Design review of a minibinder against a bacterial ABM domain-containing protein

Target sequence: MIARIWRASATPEGADGYERHFTGAVLPSLRGVAGHRGAYLLRRDADGRVEIEVMTLWDSMDAIRRFAGDDPATAVVEPAARAVLLGYDTTVTHHTVSVSHGDLQ

Starting binder sequence: LQFLRDAYKQGKFVEYMRKFLTEQPRIAYDKPGGLSKEFEKVLEKIVDKLEYYQKNEKKLSKEEKEKIVSEIISLAEELRKLVQ

Every structure and outcome here was computed rather than measured, with each effect drawn from a comparison of predicted interfaces.

Round 1. The starting binder, serving as the first template, received the edits Glu44 to Asp and Val47 to Ile in its third helix. Predicted affinity decreased sharply. In the template, Glu44 lay against the target's Pro79, and Val47 against its Arg82 and Ala83. The variant could not be placed reliably, so these conservative edits left no contacts to compare. The template was kept.

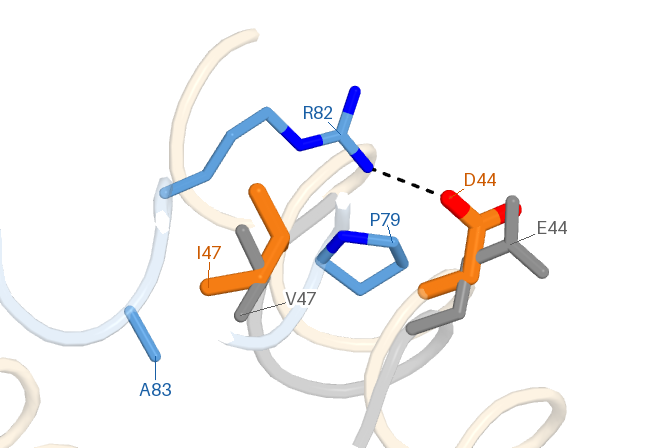
Val47 to Ile and Glu44 to Asp beside target Pro79, Arg82 and Ala83, with old side chains in gray, new ones in orange and target residues in blue. Throughout, dashed lines are the polar contacts of just the one model drawn; the text follows the consensus of the predictions, so the two can differ.

Round 2. Arg18 to Leu, in the binder's second helix, was paired with Glu51 to Lys, in its third. The variant scored far below the template. Arg18 had hydrogen-bonded to the backbone of target Leu85, while Glu51 had formed a salt bridge with target Arg82 and a hydrogen bond with target Tyr88. No dependable complex emerged. Leucine's side chain cannot donate a hydrogen bond and lysine would bring a like charge to Arg82, so either edit could have been responsible.

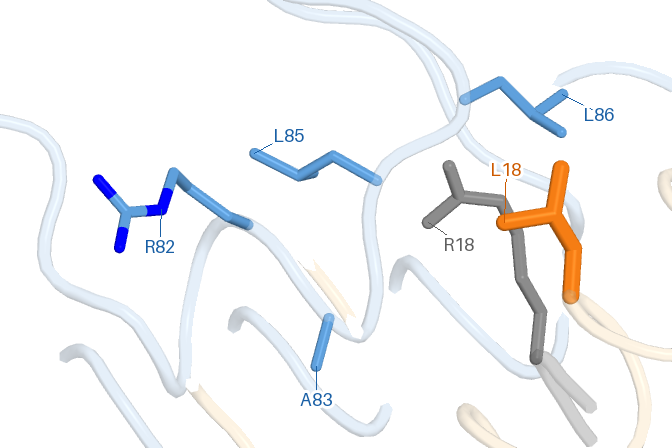
Arg18 to Leu, shown with target Arg82, Ala83, Leu85 and Leu86.

Round 3. The edits were Thr22 to Ile in the second helix and Leu50 to Lys in the third. Predicted binding was much stronger. Thr22 had rested against target Glu13, whereas Ile22 also reached Gly14 and Val84, and binder Arg18 gained contact with Val84 too. Position 50 made no lasting contact with either side chain. A larger, nonpolar residue covering this patch was a plausible explanation, although Ile22 was not tested alone. Both edits entered the template.

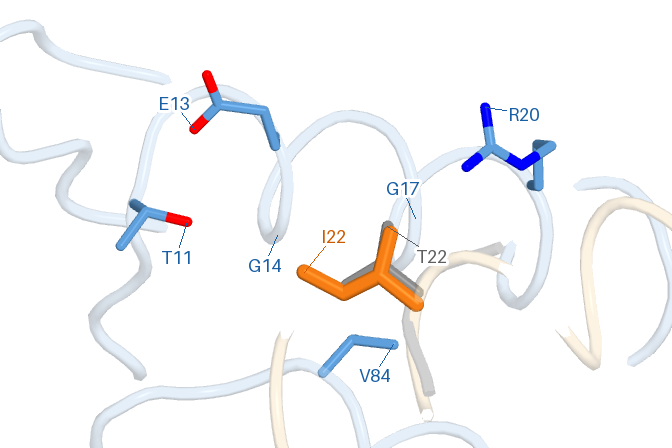
Thr22 to Ile among target residues including Glu13, Gly14 and Val84.

Round 4. Two acidic residues of the third helix were edited, Glu44 to Lys and Asp48 to Lys, giving a much poorer predicted binder. Lys44 still lay against target Pro79, which binder Val47 now also touched. Asp48, however, had formed a salt bridge with target Arg82, and Lys48 had no stable partner. Losing that bridge and adding positive charge near an arginine probably contributed. Neither edit was kept.

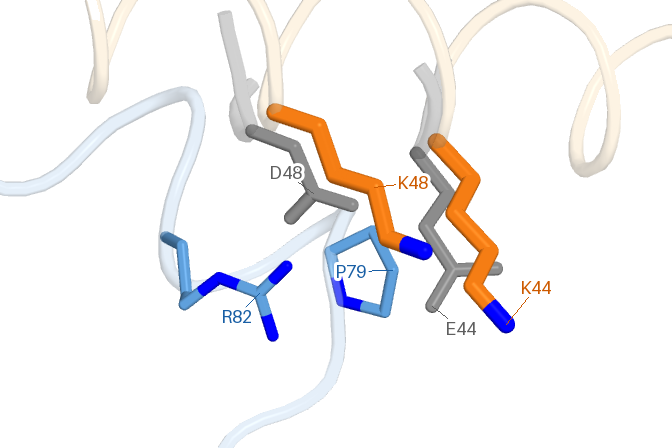
Glu44 to Lys and Asp48 to Lys, with target Pro79 and Arg82.

Round 5. With Glu44 to Ile and Val47 to Leu, predicted affinity decreased. Ile44 kept the contact with target Pro79, and Leu47 added Pro79 to the valine's partners, Arg82 and Ala83. Elsewhere, binder Arg18 lost target Val84, Leu43 lost Ala80, and Glu51 lost its hydrogen bond to Tyr88. The new side chains may have shifted how the binder sat, trading a local gain for losses across the interface. The template stood.

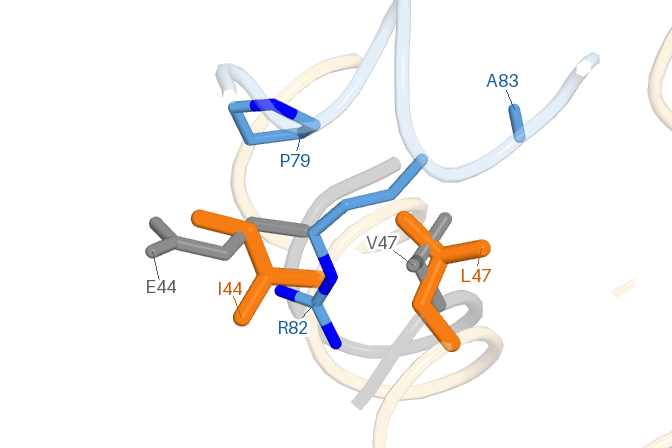
Val47 to Leu and Glu44 to Ile next to target Pro79, Arg82 and Ala83.

Round 6. Leu21 to Arg and Ile22 to Lys put positive charges at adjacent positions in the second helix. Predicted binding was far weaker. Leu21 had covered target Ala83, and Ile22 had covered Glu13, Gly14 and Val84. The variant's position on the target was too uncertain to interpret. Apart from Glu13 these partners offer little to a charged group, which suggested that the patch suited nonpolar side chains better.

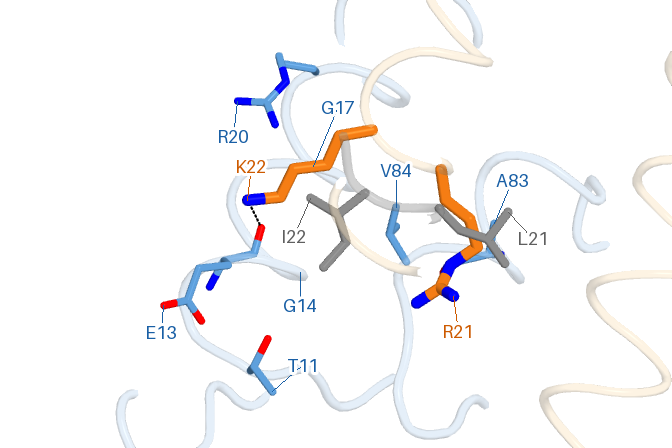
Ile22 to Lys and Leu21 to Arg, with target residues including Glu13, Gly14, Ala83 and Val84.

Round 7. A variant carrying Leu21 to Ala and Glu51 to Phe scored far below the template. It had no trustworthy bound arrangement. Alanine would be expected to reach less of target Ala83 than leucine did, and phenylalanine could reproduce neither the glutamate's salt bridge to target Arg82 nor its hydrogen bond to Tyr88. The two possible costs could not be separated.

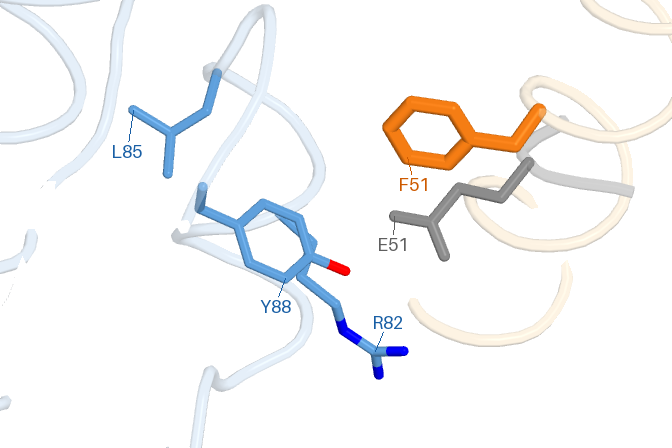
Glu51 to Phe near target Arg82, Leu85 and Tyr88.

Round 8. Arg18 to Glu was combined with Leu35 to Asn, in the loop between the binder's second and third helices. Predicted affinity decreased steeply. Arg18 had stretched across target Val84 and Leu86, but Glu18 only grazed Leu86. Leu35 had brushed target Ala80, and Asn35 lost even that. Binder Tyr29 gained contact with target Ala25, but the shorter reach at position 18 and the polar residue in the loop may have cost more. The template was unchanged.

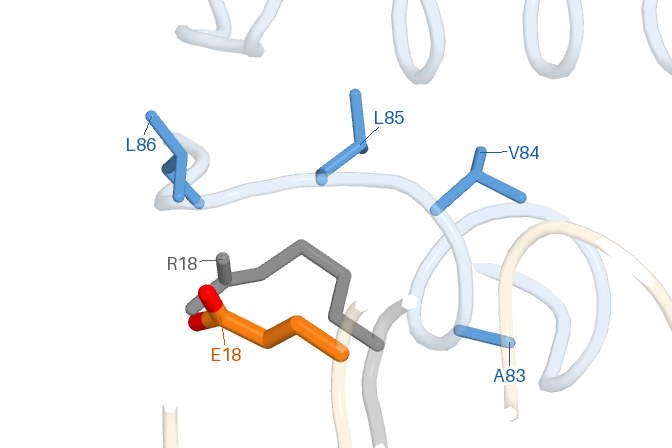
Arg18 to Glu alongside target Ala83, Val84, Leu85 and Leu86.

Round 9. Pro32 to Tyr, in the second helix, came with Glu40 to Asp, in the third. The variant was a much better predicted binder. Neither position touched the target consistently before or after, so the contacts did not explain the result. Replacing a proline can alter a helix's shape or stability, but such an indirect effect remained conjecture. Both edits were carried forward.

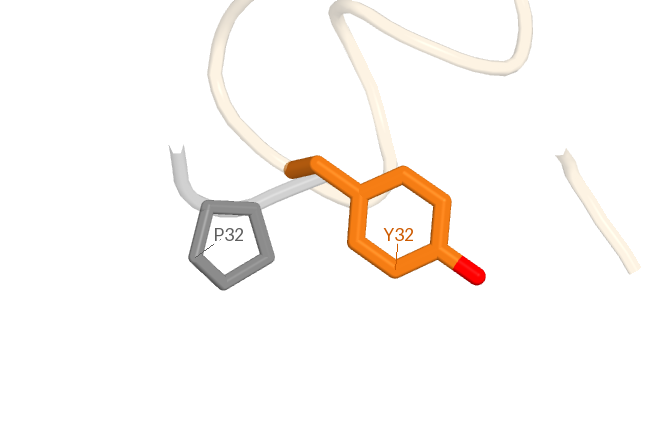
Pro32 to Tyr, with no target residue near enough to be drawn.

Round 10. The second helix received Lys19 to Leu and Leu21 to Arg, and predicted binding became much weaker. Lys19 had had no regular partner on the target, while Leu21 had sat against target Ala83. As in round 6, the modelling did not settle on a complex. The edit common to both rounds was Arg21, which pointed to a poor match between its charge and that small nonpolar residue, though it never appeared alone.

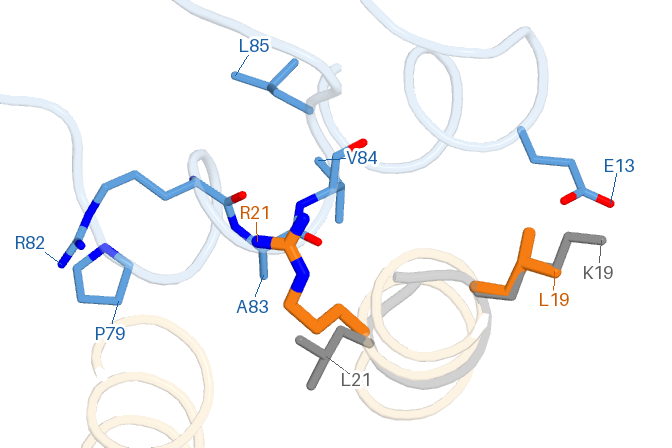
Leu21 to Arg and Lys19 to Leu, with the variant overlaid on the template's pose near target residues including Glu13, Ala83 and Val84.

Round 11. After Arg18 to Gly and Leu21 to Phe, the design scored far below the template. Gly18, having no side chain, gave up the arginine's contacts with target Val84 and Leu86, and glycine also tends to destabilize helices. Phe21 touched target Ala83 as leucine had, so its ring found no new partner to offset that loss. Both edits were dropped.

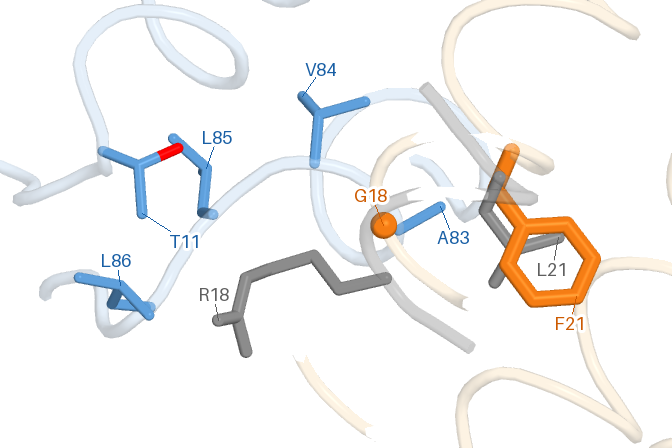
Arg18 to Gly and Leu21 to Phe, with target residues including Ala83, Val84 and Leu86.

Round 12. Glu44 to Lys returned, this time with Val47 to Ser. There was a large decrease in predicted affinity. The template's contacts, from Glu44 to target Pro79 and from Val47 to Arg82 and Ala83, gave way to an uncertain placement. Serine is smaller and more polar than valine, yet the larger isoleucine and leucine had also appeared in poorer variants. Position 47 might therefore need a close fit, though position 44 had changed each time as well.

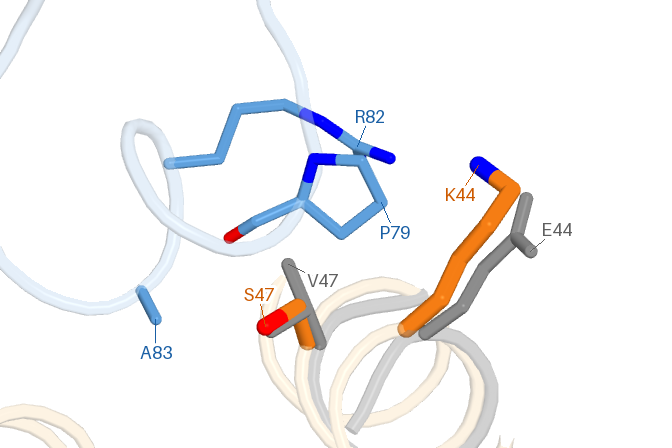
Val47 to Ser and Glu44 to Lys, with the variant superimposed on the template's pose beside target Pro79, Arg82 and Ala83.

Round 13. The edits Asp48 to Gln and Glu51 to Tyr produced a far poorer predicted binder. They removed both salt bridges to target Arg82, along with the carboxylate that had hydrogen-bonded to target Tyr88, and no credible complex was obtained. Glutamine and tyrosine can both form hydrogen bonds, so the result suggested that polarity could not stand in for negative charge here.

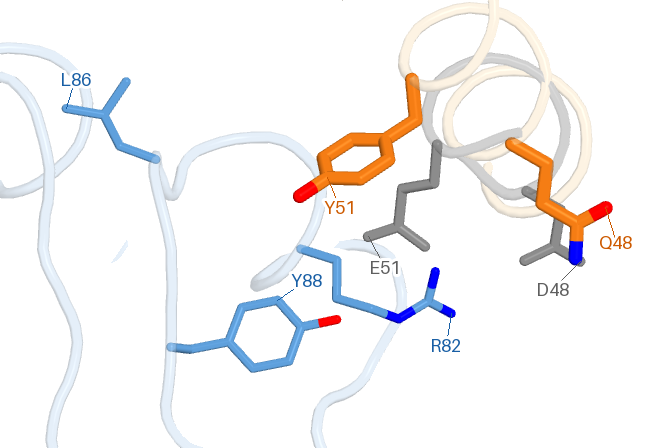
Glu51 to Tyr and Asp48 to Gln, with target Arg82, Leu86 and Tyr88.

Round 14. With Leu43 to Val and Glu51 to Leu, both in the third helix, predicted binding was much weaker. The bound arrangement was again unresolved. Valine might have fallen short of target Ala80, which Leu43 had touched, and Leu51 could offer Arg82 and Tyr88 no polar interaction. Whether basic, aromatic or aliphatic, every replacement of Glu51 had come with a large loss. The template remained in place.

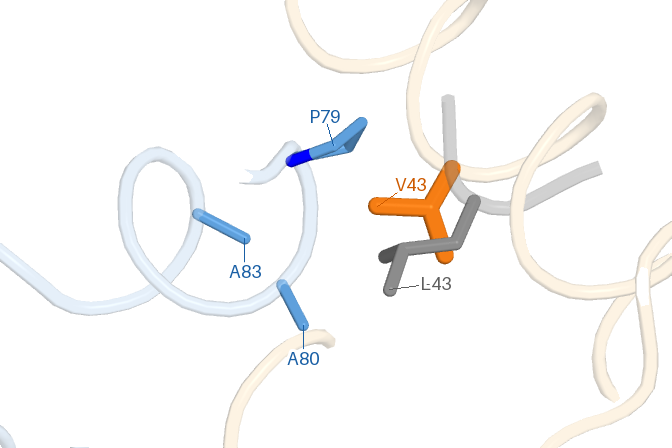
Leu43 to Val near target Pro79, Ala80 and Ala83.

Round 15. Arg18 to Tyr was tried with Leu21 to Met, and the pair scored below the template. Tyr18 kept the arginine's contacts with target Val84 and Leu86 and extended to Thr11 and Leu85. It also hydrogen-bonded to the Thr11 side chain and to the backbones of Thr11 and Val84. Met21 met target Ala83 as leucine had. These richer contacts did not account for the decrease, and neither edit was retained.

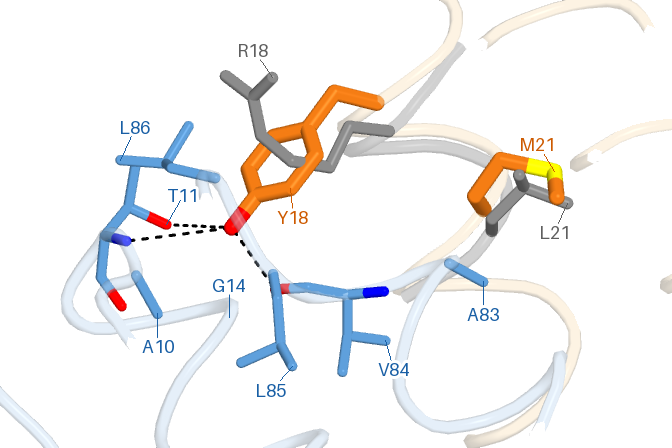
Arg18 to Tyr and Leu21 to Met among target residues including Thr11, Ala83, Val84, Leu85 and Leu86.

Round 16. The second helix took Pro25 to Leu and Asp30 to Glu. Predicted affinity increased. Pro25 had only skimmed target Arg20, whereas Leu25 settled against target Ala80. Asp30 had lacked a consistent partner, and the longer Glu30 just reached Arg20. Binder Tyr29 also recovered contacts seen in the starting design, lying against target His21 and Ala25 and hydrogen-bonding to His21. Added nonpolar contact and a more regular helix may both have helped, though neither edit was isolated. Both were kept.

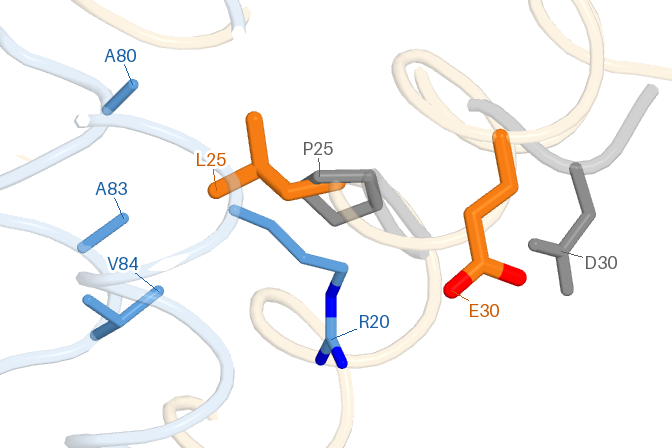
Pro25 to Leu and Asp30 to Glu, with target Arg20, Ala80, Ala83 and Val84.

The round 16 design was the best overall, combining the edits of rounds 3, 9 and 16. It scored far above the starting binder, and its interface was predicted with confidence.

Final binder sequence: LQFLRDAYKQGKFVEYMRKFLIEQLRIAYEKYGGLSKEFDKVLEKIVDKKEYYQKNEKKLSKEEKEKIVSEIISLAEELRKLVQ

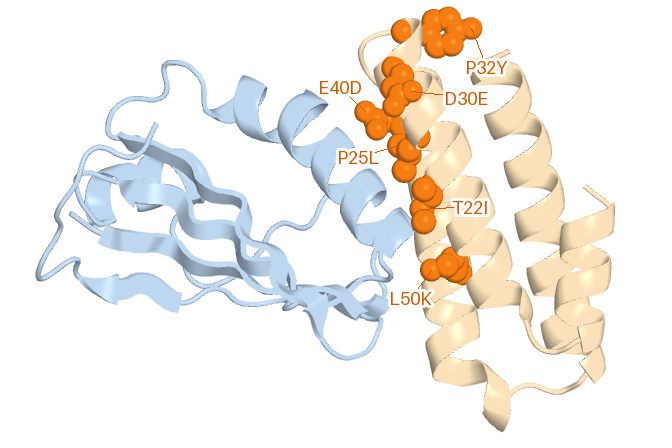
The whole final complex, with the target in pale blue, the binder in pale orange and side chains that differ from the start as orange spheres.

Since edits always came in pairs, preferences at single positions were inferences. The predictions favored nonpolar cover for the target helix carrying Pro79 to Val84: binder Leu21 on Ala83, Leu25 on Ala80, Leu43 on Pro79 and Ala80, Val47 on Arg82 and Ala83, and Ile22 bridging Val84 to Glu13 and Gly14. They also favored acidic side chains at binder positions 48 and 51 facing target Arg82, with Glu51 hydrogen-bonding to Tyr88.

Around this core, the favored design kept binder Arg18 along target Val84, Glu44 against Pro79 and Arg26 against Arg20. Its Tyr29 spanned target Arg20, His21, Gly24 and Ala25, with a hydrogen bond to His21. Binder Tyr32, Asp40 and Lys50 accompanied predicted gains without engaging the target, and Glu30 did so with only marginal contact.

The predictions argued against removing or reversing the negative charge facing target Arg82, placing positive charges at binder positions 21 and 22, and replacing binder Arg18. They also disfavored every variant that altered Leu21, Leu43, Glu44 or Val47, even conservatively, and extra contacts alone did not ensure stronger predicted binding.